# Redesigning a minibinder against a Planctomycetia VapC toxin

The target was a type II toxin-antitoxin system VapC family toxin from Planctomycetia.

Target sequence: MPRNRRFGLDTSVVLRLLTGEPEPQAERAAQFLVEALDSGDWLIVSDLVICEAYFALHTHYEVPKREAIDILAQMLTEGPVQAVDGSPVLNVLKASAKGSQKPGFVDRLIQAQYEALKAETVSFEKASRRLPRTQVL

Starting minibinder: SVEHWEEVVEMLRRFVGRIERKVEKLRRQVEGGKPEKAGLYRFYRRSLSFNRLILRMAEEILERKRRAQ

The predicted pose of the binder on its target:
């Protein structure tokens, strides 16, 4: 089997690949991406990076929340980067793209991660009452 | 392999195609009197330009692999 390296991309790299800005860093990220794919390497993004990218797209790049969710879902579905094995993040992105933003993407992801651990979620967010196995104080 | 890289290039082509359709939809919305969409339109235009660059890089690699075959 070929020797395949595993690379975790942090938020700065993900944002350059998503936005193409600033050009010099984005071009270096593109070169890295193409070289890694050519070598058969794995490109992985964590849930933390997805959440940070979601926030940054909305607050710094003026991307509406639903559009940021769509962008991130497409990156993980049809792009060259993968979510961490076993993470619920892609399913949560897809559900959030279709549904109300109350509760929002991050609240849905928190609940999904606790559910994977067979834990009930406890929250002060009234909208989270709509989520399974969630207790609102 | 050439076959693997062909799959990568096709993935990138589909990804670019999706962005192209989104850009066209946003263009029509902005021209059709929804100026609040202009920021998102500019975002996707930059994204399209950048992803086309990535696709060109990948297509050049594919051509080199085919010549070396």
């Amino acid at each position: 089997m070929p020797r395949n390296r595993r690379f975790g991309l942090d938020t700065s790299v993900v944002l350059r690949l998503l936005t193409g800005e600033p050009e010099p860093q984005a071009e270096r990220a593109a070169q890295f991406l193409v070289e890694a794919l050519d070598s058969g390497d794995w490109l992985i993004v964590s849930d933390l990076v997805i959440c940070e990218a979601y926030f940054a797209l909305h607050t710094h790049y003026e991307v509406p929340k639903r559009e940021a969710i769509d962008i991130l879902a497409q990156m993980l579905t049809e792009g060259p980067v993968q979510a961490v094995d076993g993470s619920p993040v892609l399913n949560v992105l897809k559900a959030s793209a279709k549904g109300s933003q109350k509760p929002g993407f991050v609240d849905r992801l928190i609940q999904a991660q606790y559910e994977a651990l067979k834990a009930e979620t406890v929250s002060f967010e009234k909208a989270s009452r709509r989520l399974p196995r969630t207790q609102v104080l | 392999s050439v076959e693997h890289w062909e799959e990568v290039v096709e993935m990138l082509r589909r990804f670019v195609g999706r962005i192209e359709r989104k850009v066209e939809k946003l263009r029509r919305q902005v021209e059709g009197g929804k100026p609040e969409k202009a920021g998102l339109y500019r975002f996707y235009r930059r994204s399209l330009s950048f992803n086309r660059l990535i696709l060109r890089m990948a297509e050049e690699i594919l051509e080199r692999k085919r010549r070396a075959q």

All structures and effects on binding described here were predicted by computer, not measured.

## 1. Y44M

Tyr44, on the binder's second helix, hydrogen-bonded to the target's Glu67 and lay against its Ile71. Swapping it for methionine was predicted to diminish binding. Met44 made no lasting contact, probably because a flexible chain offers neither the hydroxyl nor the broad, rigid face of tyrosine.

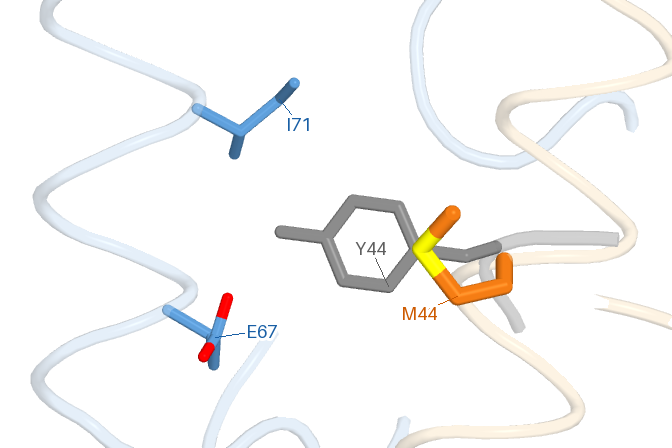
Y44M beside Glu67 and Ile71, with the old side chain in gray, the new one in orange and target residues in blue. Dashes in these pictures mark polar contacts in a single prediction; the discussion ignores those that don't recur across predictions.

## 2. Y44M + R46H

This mutant repeated the Tyr44 swap and also replaced Arg46, a second-helix residue salt-bridged to the target's Glu21. Predicted affinity was far lower than for the starting design. Met44 did reach the target's Ile71, but His46 only grazed its Thr19 and Glu21. Since Y44M alone had cost less, the extra loss likely came from histidine being too short and too weakly charged to keep the salt bridge.

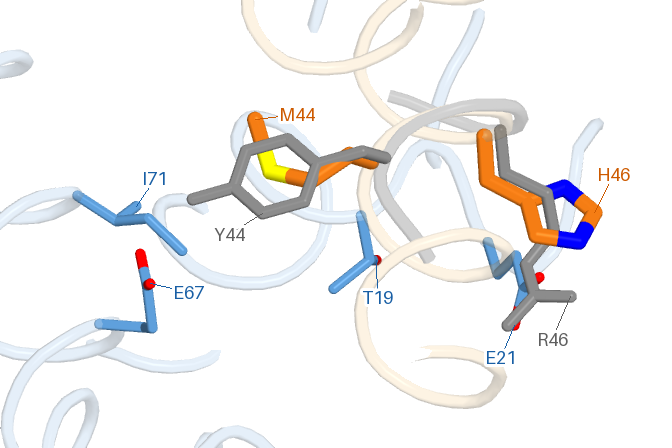
R46H and Y44M with the target's Thr19, Glu21, Glu67 and Ile71.

## 3. M11L + K22N + Y44V + F50Q

On the first helix, Met11 covered the target's Glu78, Gly79 and Pro80, and Lys22 paired with its Glu67. On the second, Tyr44 touched target residues Glu67 and Ile71, while Phe50 sat among Leu17, Gly20, Ala26 and Ala30. The modelled interface deteriorated. Leu11 kept only Pro80, Asn22 lost the salt bridge, and Val44 fell out of contact. Gln50 gained hydrogen bonds to the target backbone at Arg16 and Ala26, but the losses apparently outweighed these and a few gains elsewhere.

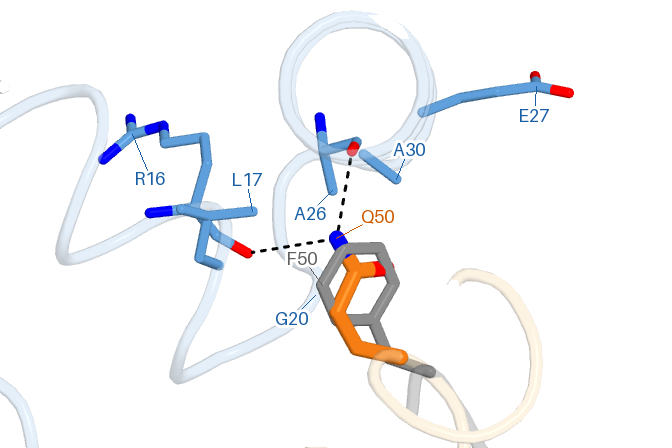
F50Q among the target's Arg16, Leu17, Gly20, Ala26 and Ala30.

## 4. F15Y

Phe15, on the first helix, rested against the target's Gln74 and Glu78. Adding a hydroxyl was predicted to be advantageous, and this mutant became the running best. Tyr15 kept both contacts and extended to the target's Met75 and Gly79. No new hydrogen bond appeared, so the gain probably came from fuller coverage of this partly polar patch.

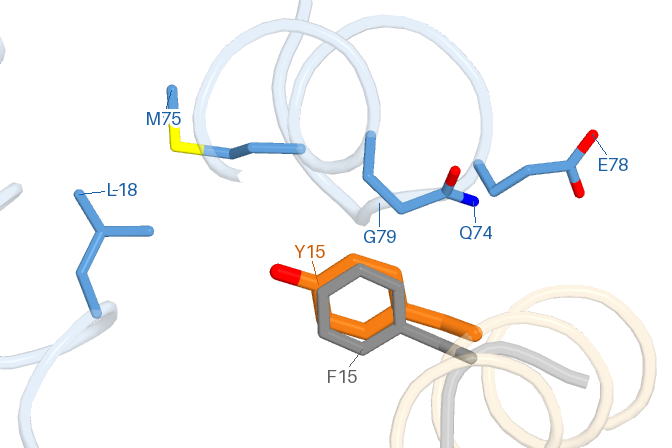
F15Y beside the target's Gln74, Met75, Glu78 and Gly79.

## 5. I54V + K65D

Along the second helix, Ile54 nestled against the target's Ala30 and Leu33, and Lys65 formed a salt bridge with its Asp38. The pair of swaps was predicted to destabilize the complex. The smaller Val54 hardly reached its partners, and Asp65, now sharing the charge of Asp38, made no stable contact. The binder's Trp5 and Val8 also lost packing on the target's Val34 and Leu37, respectively. Either swap could have been responsible.

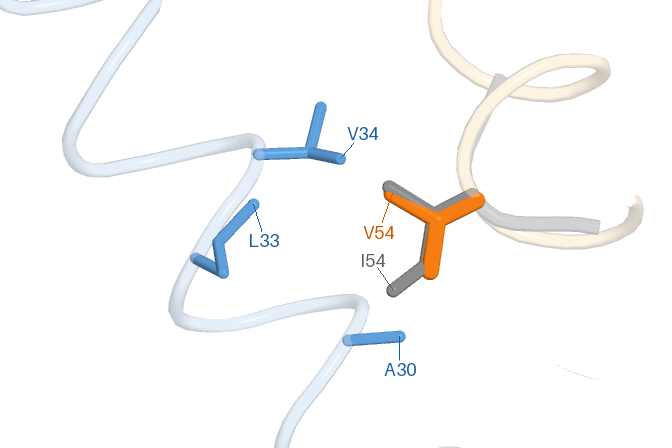
I54V facing the target's Ala30, Leu33 and Val34.

## 6. H4K + M11R + Y15L + R46Q

On the first helix, His4 hydrogen-bonded to the backbone of the target's Leu37, Met11 lay on its Gly79 and Pro80, and Tyr15 covered the patch around its Gln74. Arg46, on the second, leaned on the target's Glu21. The combination was predicted to be severely damaging. The binder shifted, all the new first-helix residues were out of contact, and Gln46 ended up on the target's Ile71. Removing so many anchors together probably left the first helix little to hold.

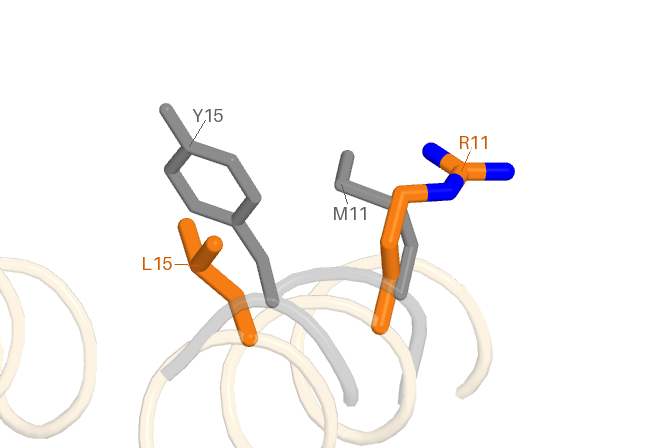
Y15L and M11R, with the old binder laid onto the new pose and no target residue near enough to draw.

## 7. L40A + I54F

Both swaps fell on the second helix, where Leu40 touched the target's Glu67 and Ile54 met its Ala30 and Leu33. Predicted affinity was much lower, and the binder could not be placed reliably. Alanine may have left a gap, or phenylalanine may have crowded a snug site, but neither idea could be checked against contacts.

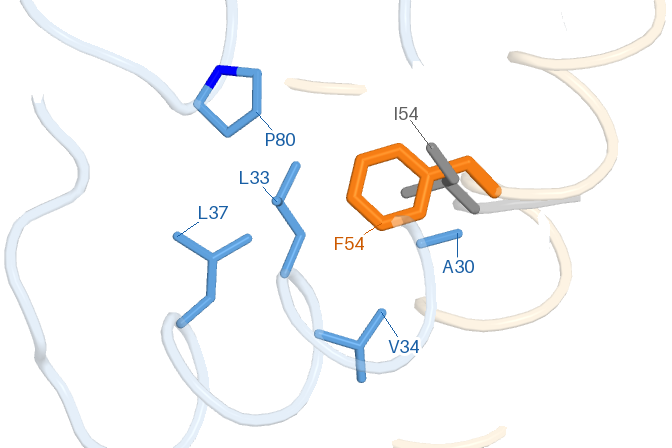
I54F with the target's Ala30, Leu33, Val34, Leu37 and Pro80.

## 8. R46T + I61L

Arg46 lay against the target's Glu21, while Ile61, farther along the second helix, just brushed its Val34 and Asp38. The modelled interface deteriorated sharply. Thr46 touched the target's Thr19 instead, and Leu61 settled on Asp38. Losing arginine's reach and charge near Glu21 seemed the likelier cause, although the swaps were not separated.

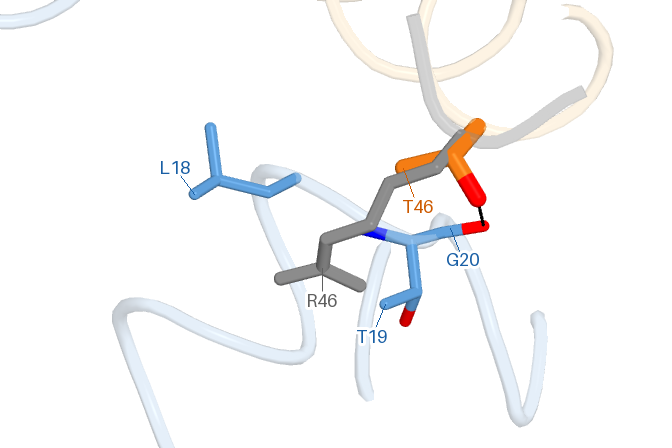
R46T near the target's Leu18, Thr19 and Gly20, with the old binder laid onto the new pose.

## 9. L40F

Leu40, near the start of the second helix, rested on the target's Glu67. Phenylalanine there was predicted to diminish binding greatly. The ring touched the target's Pro64 in place of Glu67, a small change that did not explain so large a loss.

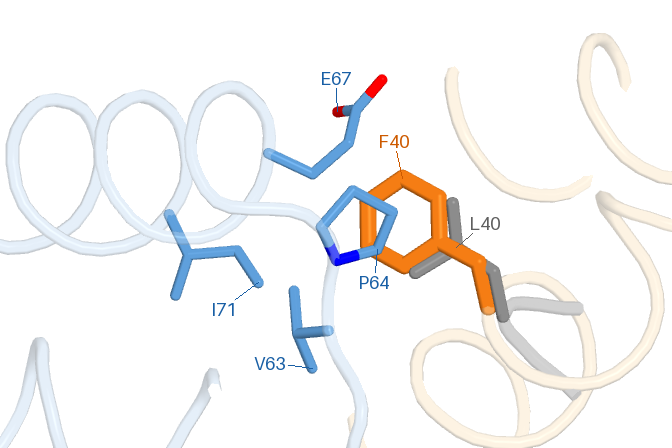
L40F beside the target's Val63, Pro64, Glu67 and Ile71.

## 10. L40F + S47R + L53K + I61V

All these swaps lay on the second helix. Leu40 touched the target's Glu67, Ser47 skimmed its Leu18, Leu53 had no regular partner, and Ile61 grazed its Val34 and Asp38. Together they were predicted to boost binding, and the mutant became the running best.

Arg47 hydrogen-bonded to the target's Gln74 and Leu18 backbone, and Lys53 formed salt bridges with its Glu23 and Glu27. Phe40 spread over the target's Val63, Pro64 and Glu67, while Val61 stayed marginal and Tyr44 lost its hydrogen bond. Because L40F alone had fared badly, the gain depended on its companions, plausibly the long cationic side chains reaching unused polar partners.

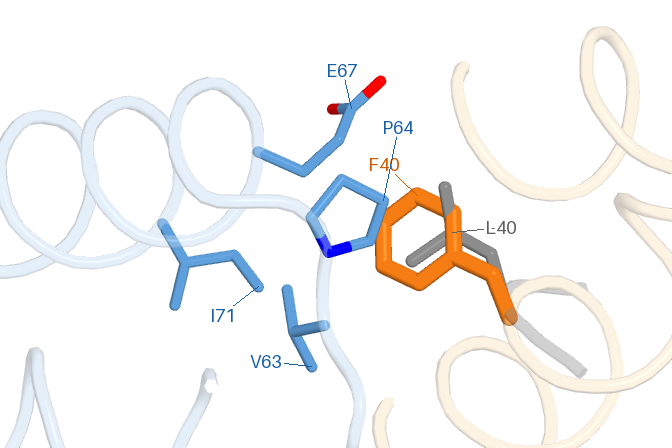
L40F, as part of the combined mutant, with the target's Val63, Pro64, Glu67 and Ile71.

## 11. F40E + F50M

On the second helix, Phe40 covered the target's Val63, Pro64 and Glu67, and Phe50 occupied the site around its Leu17 and Ala26. Predicted affinity was lower than for the running best. Met50 kept the same partners, whereas Glu40 lost Val63 and brought a negative charge close to Glu67. That repulsion was a reasonable suspect, though the binder's Arg47 also lost its backbone hydrogen bond.

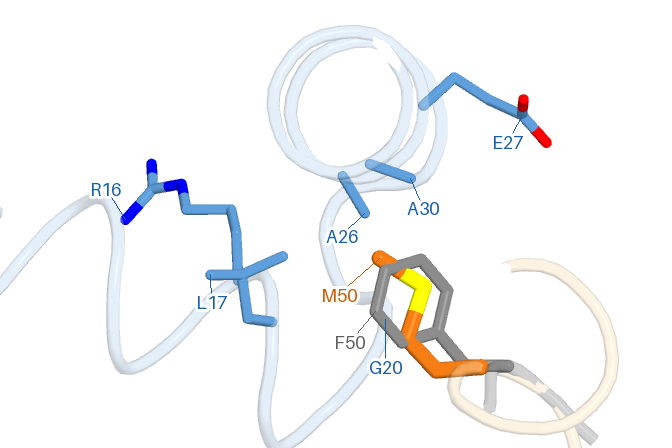
F50M among the target's Leu17, Gly20, Ala26 and Ala30.

## 12. R14Q + R46H + K53S + M57A

Arg14, on the first helix, scarcely met the target's Glu78. On the second, Arg46 paired with the target's Glu21, Lys53 with its Glu23 and Glu27, and Met57 lay across its Ala30, Gln31 and Val34. These swaps were predicted to destabilize the complex strongly. Gln14 remained peripheral, Ser53 lost contact, and Ala57 only brushed Val34. His46 found a hydrogen bond to the target's Gly20 backbone, evidently too little to offset the lost salt bridges and packing.

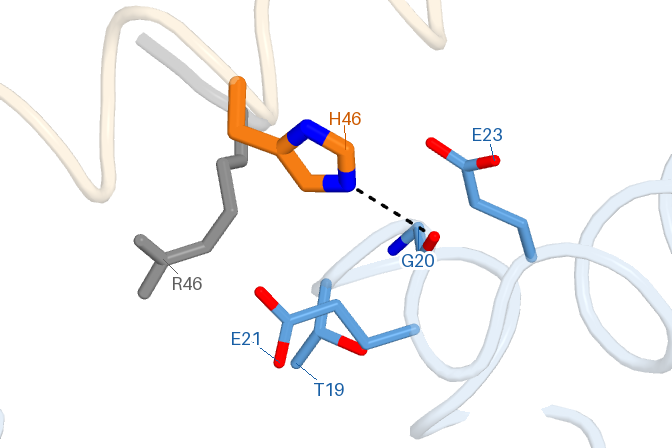
R46H near the target's Thr19, Gly20, Glu21 and Glu23.

## 13. Y15F + F40H

Tyr15, on the first helix, spanned the target's Gln74, Met75, Glu78, Gly79 and Pro80, while Phe40, on the second, covered its Val63, Pro64 and Glu67. This mutant was predicted to be damaging. Phe15 made a backbone hydrogen bond to Gln74 but let go of Met75 and Pro80, and His40 retained only Pro64. Both rings covered less surface, and the result agreed with the earlier preference for tyrosine at position 15.

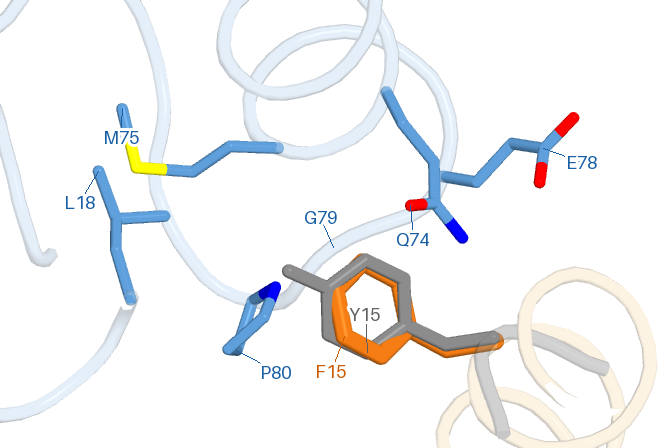
Y15F beside the target's Gln74, Met75, Glu78, Gly79 and Pro80.

## 14. H4W + K22G + F40Y + F50P

On the first helix, His4 grazed the target's Leu37 and Gly40, and Lys22 paired with its Glu67. On the second, Phe40 lay by the target's Pro64 and Phe50 by its Leu17. The modelled interface deteriorated drastically, leaving no trustworthy binding arrangement. Glycine and proline both tend to weaken helices, so Gly22 and Pro50 may have undermined the scaffold itself.

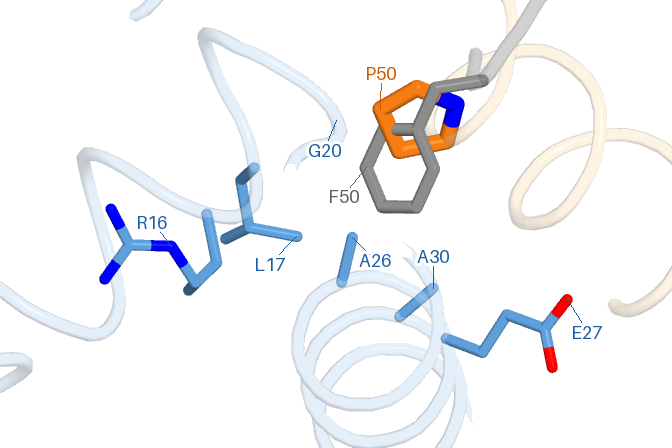
F50P with the target's Arg16, Leu17, Gly20, Ala26 and Ala30.

## 15. W5M + F50Q

Trp5, early in the first helix, covered the target's Val34, Leu37 and Asp38, and Phe50, midway along the second, touched its Leu17, Gly20, Ala26 and Ala30. The swaps were predicted to stabilize the complex, making this the running best.

Met5 kept only Asp38, which the binder's Val61 now also touched. Gln50 retained most of the ring's packing and again hydrogen-bonded to the target backbone at Arg16 and Ala26. Arg47 lost its bond to the target's Leu18, and Lys53 its bridge to Glu27. An amide satisfying exposed backbone groups was an attractive explanation, but neither swap was tried alone.

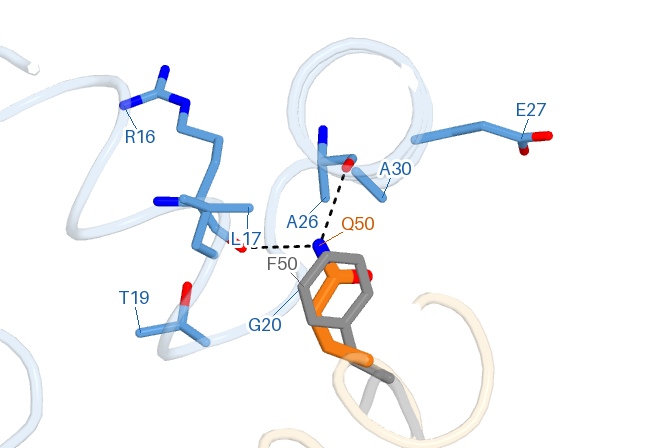
F50Q with the target's Arg16, Leu17, Gly20, Ala26 and Glu27.

## 16. Y44W

By now Tyr44, on the second helix, only rested on the target's Ile71. Tryptophan was predicted to be tolerated, with essentially no change, so the running best stayed. Trp44 also lay on Ile71, and the binder's Arg47 regained its bond to the target's Leu18 backbone. With the Glu67 hydrogen bond already gone, either aromatic ring apparently sufficed.

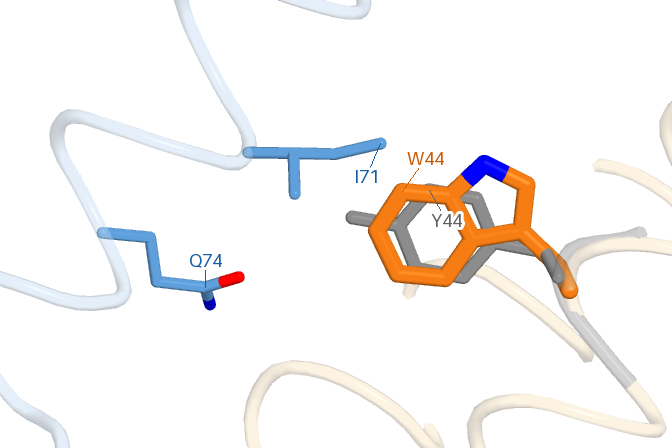
Y44W beside the target's Ile71 and Gln74.

## The overall best design

Mutant 15 was the overall best, carrying W5M + F15Y + L40F + S47R + F50Q + L53K + I61V. Its predicted affinity was far higher than at the start, and its interface was modelled with confidence.

Final minibinder: SVEHMEEVVEMLRRYVGRIERKVEKLRRQVEGGKPEKAGFYRFYRRRLSQNRKILRMAEEVLERKRRAQ

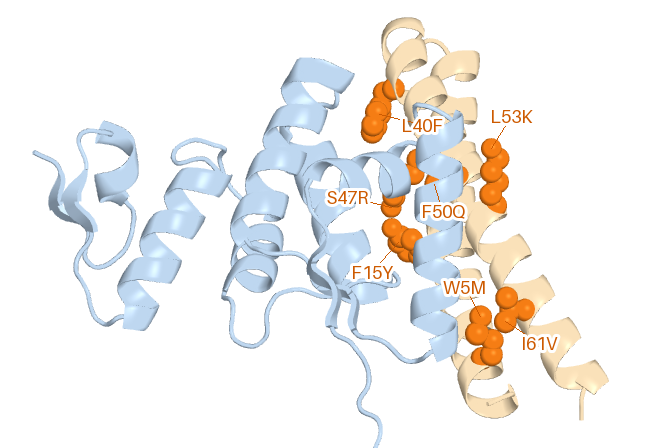
The final complex, with the target pale blue, the binder pale orange and side chains that differ from the start as orange spheres.

## What this target wants from a binder

The predictions favored a nonpolar core edged with long, positively charged side chains. In that core, the binder's Phe43, never varied, sat among the target's Thr19, Leu57, Tyr61, Val63 and Ile71. Binder residues Ile54 and Met57 covered the target helix bearing Ala30, Leu33 and Val34, and Met11 lay on the target's Gly79 and Pro80. Around the core, the binder's Arg18, Lys22, Arg46, Lys53 and Lys65 paired with the target's Glu78, Glu67, Glu21, Glu23 and Asp38, respectively.

The clearest single-swap preferences were for tyrosine at binder position 15 and an aromatic ring at 44, over the target's Ile71. Gln50, bonding to target backbone, and Arg47, reaching the target's Gln74, were favored as parts of combinations. Phe40 helped or was carried only alongside other swaps.

The predictions disfavored mutants that shortened Arg46, placed acidic residues opposite the target's Glu67 or Asp38, resized Ile54, trimmed Met57, or put glycine and proline into the helices. Those warnings all came from combined swaps, so they apply more firmly to the combinations than to any one residue.